A phenylalanine on a helix of the target, a metallophosphoesterase from Sulfurihydrogenibium, lay among side chains from all three CDR loops of a 122-residue nanobody. All structures and effects described here were computed, with each design judged at its modelled interface rather than measured.

Target sequence: MRIVFISDLHSNIYAVEALKKDLKKRSVDKIICLGDIVGYGANPVEVVEWVKENCDLSLRGNHDTLVSNAEPIDMHNPYTLKAAFYNSEVLEDKHKEFLRSLEKDYEDDEMVLTHDEPCIPGSMI

Starting nanobody: QVQLQESGGGLVQAGGSLRLSCAASGTIVSRNLMGWYRQAPGKERELVAGILPSGGTSYADSVKGRFTISRDNAKNTVYLQMNSLKPEDTAVYYCAVEEFTDPEDFDFLSYWGQGTQVTVSS

Modelled complex:
């Protein structure tokens, strides 16, 4: 089984297009997104919809949390708030509900996943 | 024209609470990015808390768990509830609004209040 981990798409449709091109070169069984689906790029709708259609599992990152109003978040950067404001204006409620529905962490017998770094069970401290 | 009027500052003992208010006119607080900033003597102005039209909130690490930003859309007013105040919270607090001029270009206009002084005595 070959699993591809992606992260930090940040509303960037060109990152998605580069990823699609790379995935065609590989035999991939699962795609797992570790979060920050939305962010500083201009195409949040396209990126959210691609992740929803193509990833077997997705986690919620900090930008996703802020945009979807899932919980309060520690951001000190006014530019990040402005980017979240933009994403919130462009996204429909259904996209925000998708982002809000995502977990911040995932754990099973084989792996522990977080937005920051994936782990395999038995190697964690 | 956009006007922001802060109130609720004052002198308080450490461990005390204050609630700041920002009454807005010429803008709609529920449709724009609203924020509270502070500036202590000799320091740069820093973001304290922000609230998005969606209701999403963000806080500086130094105030997380102690401060709460909120708004009352009917009064067109934004609040900062400040609990467990510390001497380090002493500053002039400013309300700010960010409005899109052109969403396609991330072009914003920023408007600021005159500020309200908060002093926390030990």
């Amino acid at each position: 089984m070959r699993i591809v981990f992606i992260s930090d798409l940040h509303s960037n449709i060109y990152a998605v297009e580069a990823l699609k091109k790379d995935l065609k070169k590989r035999s991939v069984d699962k795609i797992i997104c570790l979060g920050d689906i939305v962010g500083y790029g201009a195409n949040p709708v396209e990126v959210v919809e691609w992740v929803k259609e193509n990833c077997d599992l997705s986690l919620r990152g900090n930008h996703d949390t802020l945009v979807s109003n899932a919980e309060p978040i520690d951001m000190h950067n006014p530019y990040t708030l402005k980017a979240a404001f933009y994403n919130s204006e462009v996204l429909e409620d259904k996209h925000k509900e998708f982002l809000r529905s995502l977990e911040k962490d995932y754990e099973d017998d084989e792996m522990v996943l977080t937005h920051d770094e994936p782990c395999i069970p038995g190697s964690m401290i | 024209q956009v006007q922001l009027q802060e109130s609720g500052g004052g002198l308080v003992q450490a461990g005390g609470s204050l609630r700041l208010s920002c009454a807005a006119s010429g803008t709609i607080v529920s449709r724009n990015l609203m924020g509270w900033y502070r500036q202590a003597p000799g320091k740069e102005r820093e973001l304290v808390a922000g609230i998005l039209p969606s209701g999403g909130t963000s806080y500086a690490d130094s105030v997380k768990g102690r401060f709460t930003i909120s708004r009352d859309n009917a009064k067109n007013t934004v609040y900062l509830q400040m609990n467990s105040l510390k001497p380090e919270d002493t500053a002039v607090y400013y309300c700010a609004v960010e409005e899109f001029t052109d969403p396609e270009d991330f072009d914003f206009l920023s408007y600021w209040g005159q500020g309200t002084q908060v002093t926390v005595s030990s």

Numbering runs sequentially along each chain and follows no antibody scheme. The phenylalanine was the target's F85, flanked by L81, K82 and Y86, while the target's I73 to M75 formed a strand beside the binder's CDR2. Each round made replacements in the template, the best design so far.

Round 1 scored L33→A with F108→Y, and the predicted verdict was strongly detrimental. The binder's L33, in CDR1, had rested against the target's L81, K82 and F85, and F108, in CDR3, against K82 and F85. The variant could not be placed reliably. Alanine probably left a hydrophobic gap, although the tyrosine may have contributed.

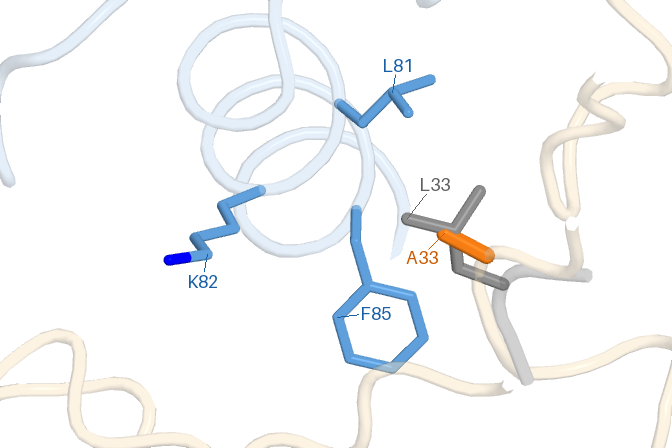
L33→A beside the target's L81, K82 and F85, with the old side chain gray, the new one orange and target residues blue. Here and below, any dashes link polar atoms that lie close in one sampled model; the text counts only contacts that most of the models share.

With R31→G and L33→K, round 2 looked like a far worse binder in the model, and its position was again uncertain. R31 had only grazed the target's F85. Lysine at 33 would bring a positive charge to a greasy patch beside the target's K82, a plausible cause. The starting design remained the template.

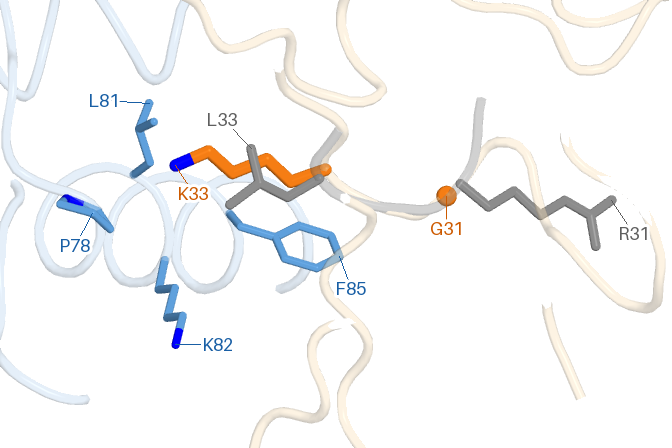
L33→K and R31→G, laid onto the earlier pose, near the target's L81, K82 and F85.

In silico, S58→A with D107→E in round 3 raised affinity, and both entered the template. The CDR2 serine had hydrogen bonded to the backbone of the target's I73 and M75. Alanine made nonpolar contact with them instead, and the binder's framework L47 also reached M75. Position 107 stayed clear of the target, suggesting that a methyl suited this hydrophobic spot better than a hydroxyl.

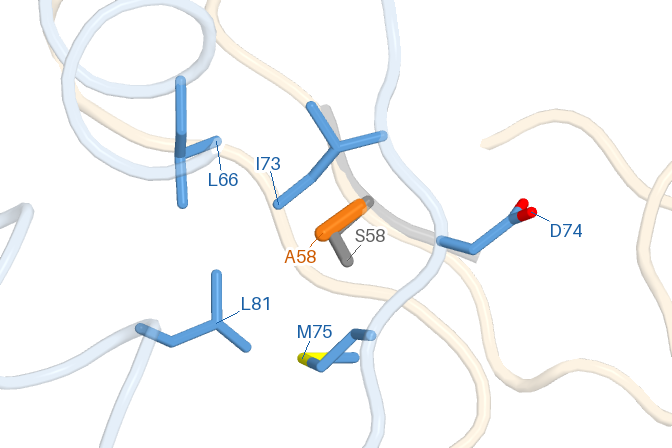
S58→A with the target's L66, I73, M75 and L81.

Round 4 scored G50→A with L52→Q, both in CDR2, as strongly detrimental to predicted binding. G50 had brushed the target's L81, and L52 had nestled among L66, A84 and F85. No dependable complex emerged. A polar amide in that nonpolar hollow, or crowding from the added methyl, could explain it.

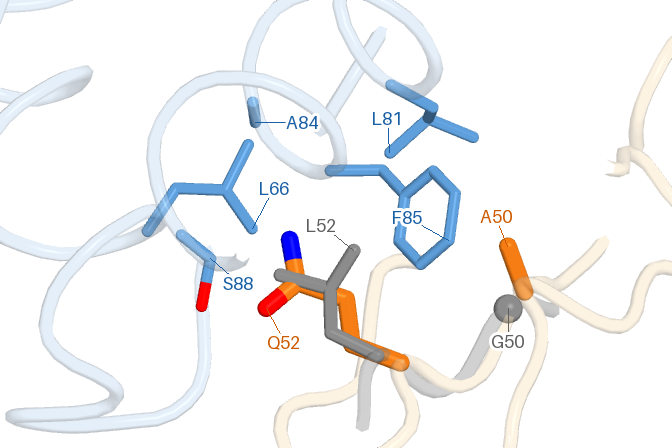
L52→Q and G50→A near the target's L66, L81, A84 and F85.

The round 5 variant, Y59→M with F108→R, looked like a better binder in the model and became the template. Methionine gave up contact with the target's P72 but kept the backbone hydrogen bonds to I73 and M75. Arginine left F85, stayed against K82 and hydrogen bonded to its backbone, which may have offset their like charges. The binder's A58 also reached the target's L66 and L81, and its D61 bonded to H76, though some other contacts loosened. Neither replacement could be credited alone.

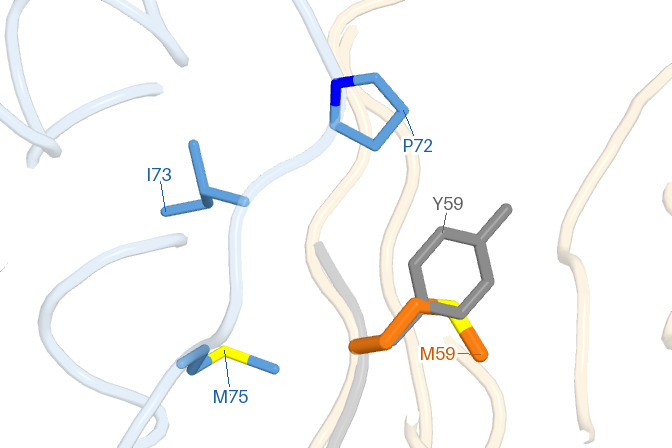
Y59→M beside the target's P72, I73 and M75.

In round 6, N32→H with F100→L was expected to lower affinity, so the template stood. Position 32 only skimmed the target's F85 either way. In CDR3, F100 had spanned the target's F85, Y86 and E89, whereas leucine missed Y86, and the binder's F106 slipped off the target's V90. The broad ring seemed to cover this helix better.

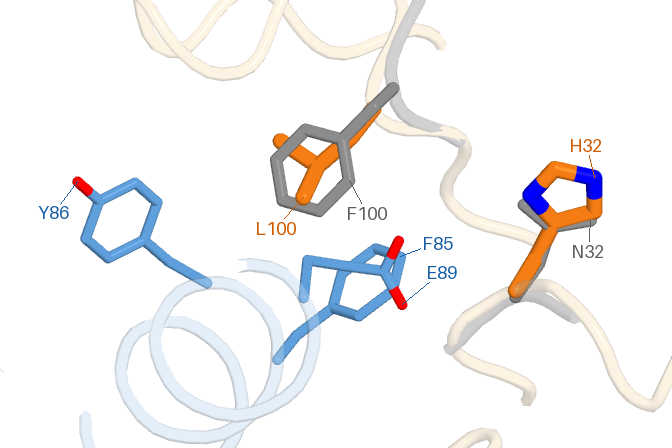
F100→L and N32→H with the target's F85, Y86 and E89.

Round 7 scored L52→I with L109→I as beneficial in the prediction, and both were kept. I52 touched the same target residues, L66, A84 and F85, while position 109 made no lasting contact. The binder's S54 gained a hydrogen bond to the backbone of the target's V67, and A58 let go of L66. Isoleucine's branching may have reseated CDR2.

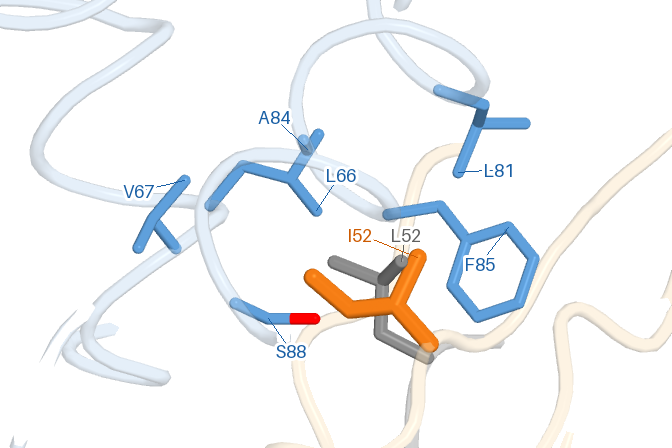
L52→I among the target's L66, V67, A84 and F85.

Round 8's I52→V with P53→T looked like a far worse binder computationally, with no trustworthy placement, and was dropped. Valine would reach less far toward the target's L66, A84 and F85. Threonine removed a proline that had leaned on F85 and probably stiffened the loop. Either could have mattered.

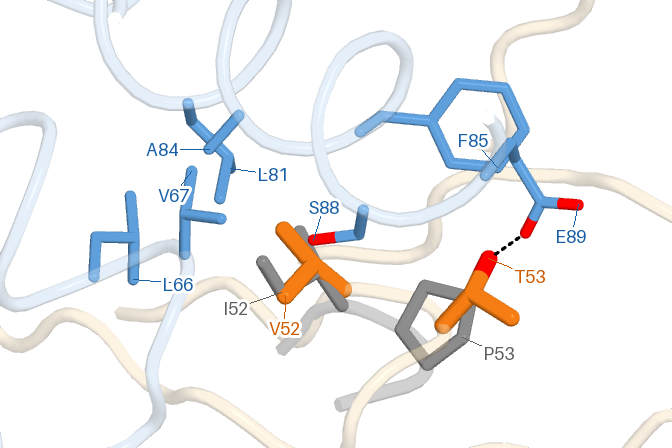
I52→V and P53→T near the target's L66, A84 and F85.

In silico, F100→P with R108→Y weakened binding in round 9 and was not retained. Proline kept the target's F85 but lost Y86 and E89, and the binder's F106 again left V90. Tyrosine traded the arginine's hold on the target's K82 for contact with F85. Both new side chains thus met F85 while apparently leaving its neighbours underused.

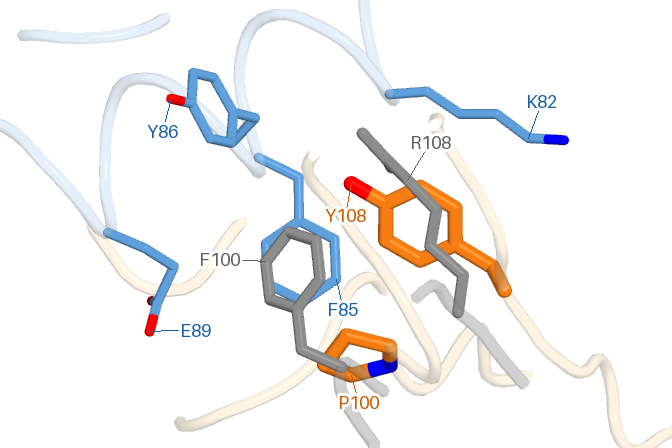
R108→Y and F100→P with the target's K82, F85, Y86 and E89.

Round 10 scored I52→S with F100→N, and the computed effect was strongly detrimental. The template's grip on the target's L66, A84 and F85, and on F85, Y86 and E89, gave way to an uncertain arrangement. Smaller polar side chains presumably could not cover these largely hydrophobic surfaces.

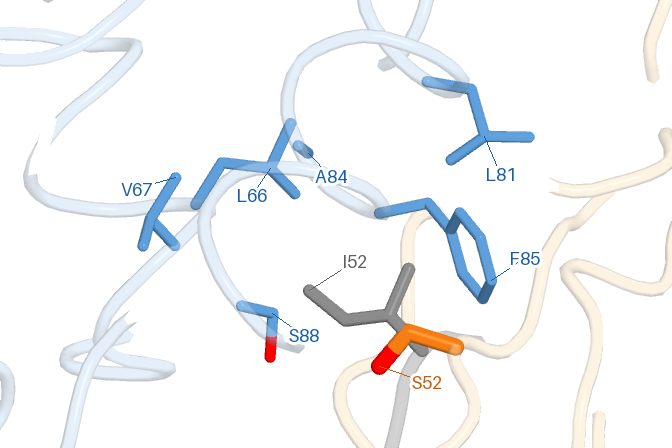
I52→S near the target's L66, A84 and F85.

R31→I with F106→W, in round 11, looked like a far worse binder in the model. Position 31 lost its light touch on the target's F85. CDR3's F106 had lain along the target's Y86, E89 and V90, but tryptophan sat against K82, A83 and Y86. The binder's F100 lost Y86 and E89, and R108 lost its hydrogen bond, suggesting that the larger ring displaced the loop.

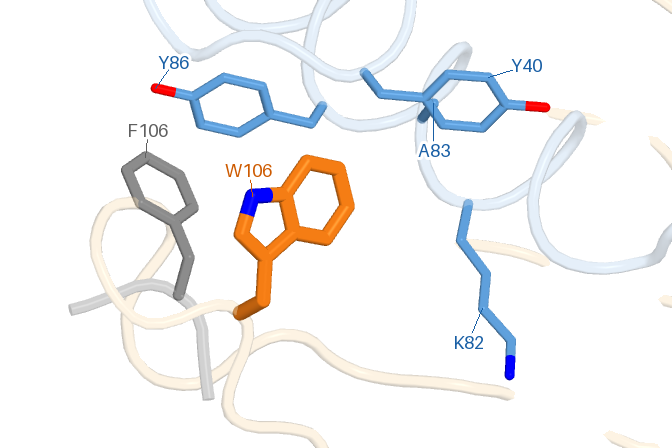
F106→W, with the old binder laid onto the new pose, near the target's K82, A83 and Y86.

In round 12, G50→R with R108→Y was predicted to lower affinity sharply, and the binder found no reliable position. Tyrosine removed the arginine that had bonded to the target's K82, but it had still allowed a defined complex in round 9. Suspicion therefore fell on position 50, where neither side chain tried seemed to fit beside the target's L81.

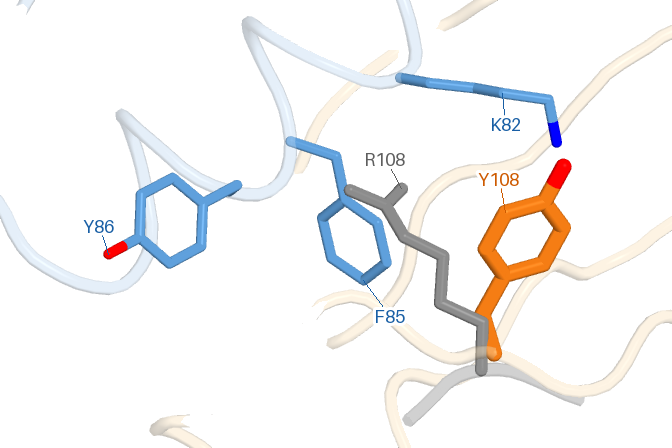
R108→Y, laid onto the earlier pose, near the target's K82, F85 and Y86.

Round 13 scored L33→I with E98→A as strongly detrimental in the prediction. Isoleucine still met the target's L81, K82 and F85, but alanine in CDR3 abolished the salt bridge to K82. The binder's L47 and A58 also withdrew from L81, and F100 from Y86. The missing charge was a likely cause, though isoleucine's shape may have shared the blame.

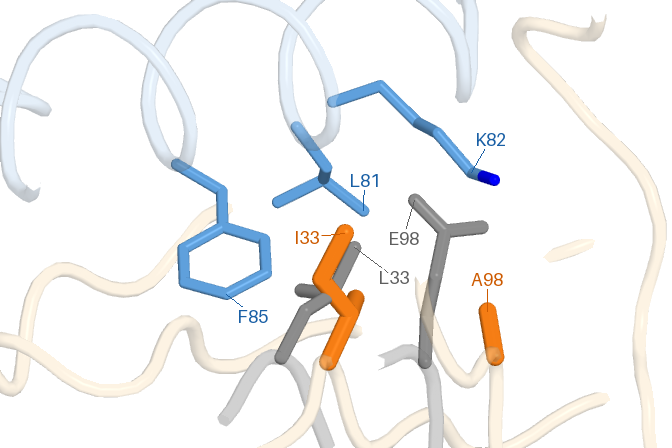
L33→I and E98→A with the target's L81, K82 and F85.

With I52→R and S54→I, round 14 looked like a far worse binder in the model and could not be placed with confidence. Arginine would push a long, charged side chain toward the target's L66, A84 and F85. Isoleucine lacked the hydroxyl through which S54 had bonded to the backbone of the target's V67. Both seemed mismatched to their surroundings.

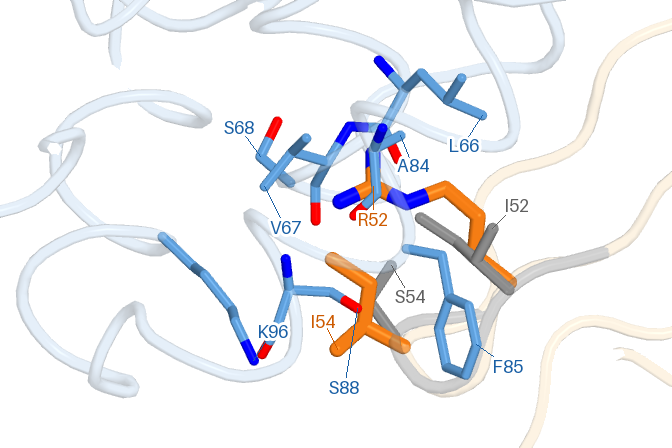
I52→R and S54→I, laid onto the earlier pose, near the target's L66, V67, A84 and F85.

In silico, A58→M with M59→F lowered affinity greatly in round 15. M58 added the target's L66, D74 and T80 to alanine's I73, M75 and L81. F59 kept the backbone bonds and touched P72, as the original tyrosine had. These richer contacts did not explain the loss, though methionine may have overfilled a small space.

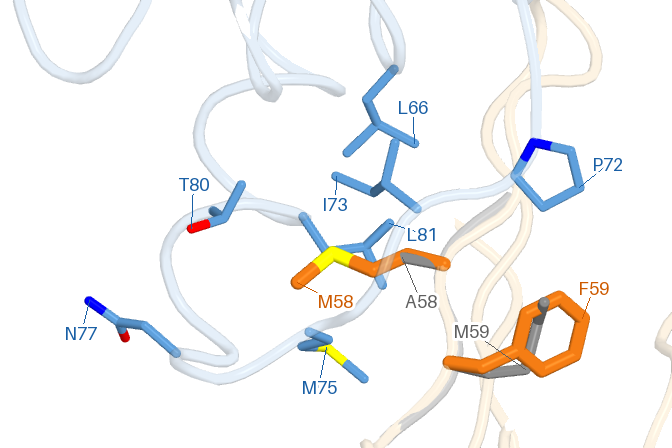
A58→M and M59→F with the target's L66, P72, I73, M75 and L81.

Round 16 scored P53→T with T57→I, and the predicted verdict was strongly detrimental. I57 kept its backbone bond to the target's I73 and gained P72, but T53 left F85. The binder's I52 lost the target's L66, S54 lost V67 and L47 lost L81, consistent with a shifted CDR2.

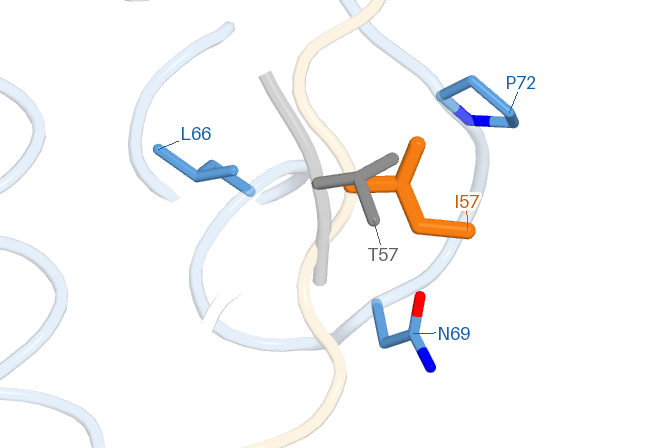
T57→I near the target's L66, N69 and P72.

The best design was therefore the round 7 template, carrying L52→I, S58→A, Y59→M, D107→E, F108→R and L109→I. It was predicted to bind far better than the start, with a confidently modelled interface.

Final nanobody: QVQLQESGGGLVQAGGSLRLSCAASGTIVSRNLMGWYRQAPGKERELVAGIIPSGGTAMADSVKGRFTISRDNAKNTVYLQMNSLKPEDTAVYYCAVEEFTDPEDFERISYWGQGTQVTVSS

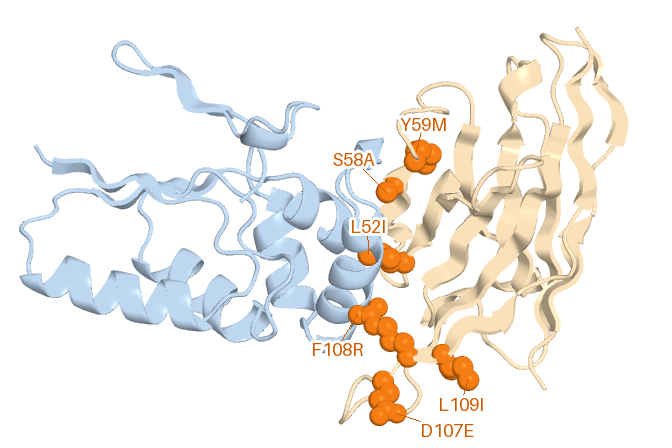
The final complex, with the target pale blue, the binder pale orange and side chains that differ from the start as orange spheres.

For this target, the predictions favored close hydrophobic cover of L81 and F85, supplied by the binder's L33, L47, I52 and P53, with phenylalanines at 100 and 106 along the target's Y86 and E89. They favored backbone pairing from binder positions 57 and 59 to the target's strand, with a small nonpolar residue at 58. Polar anchors completed the interface: the binder's E98 and R108 at the target's K82, S54 at V67 and N69, K64 at D74, and D61 at H76.

The predictions argued against polar or shortened side chains at binder positions 33, 52 and 100, any side chain at 50, extra bulk at 58 or 106, and removal of P53 or E98. Because replacements always came in pairs, each of these preferences remained an inference.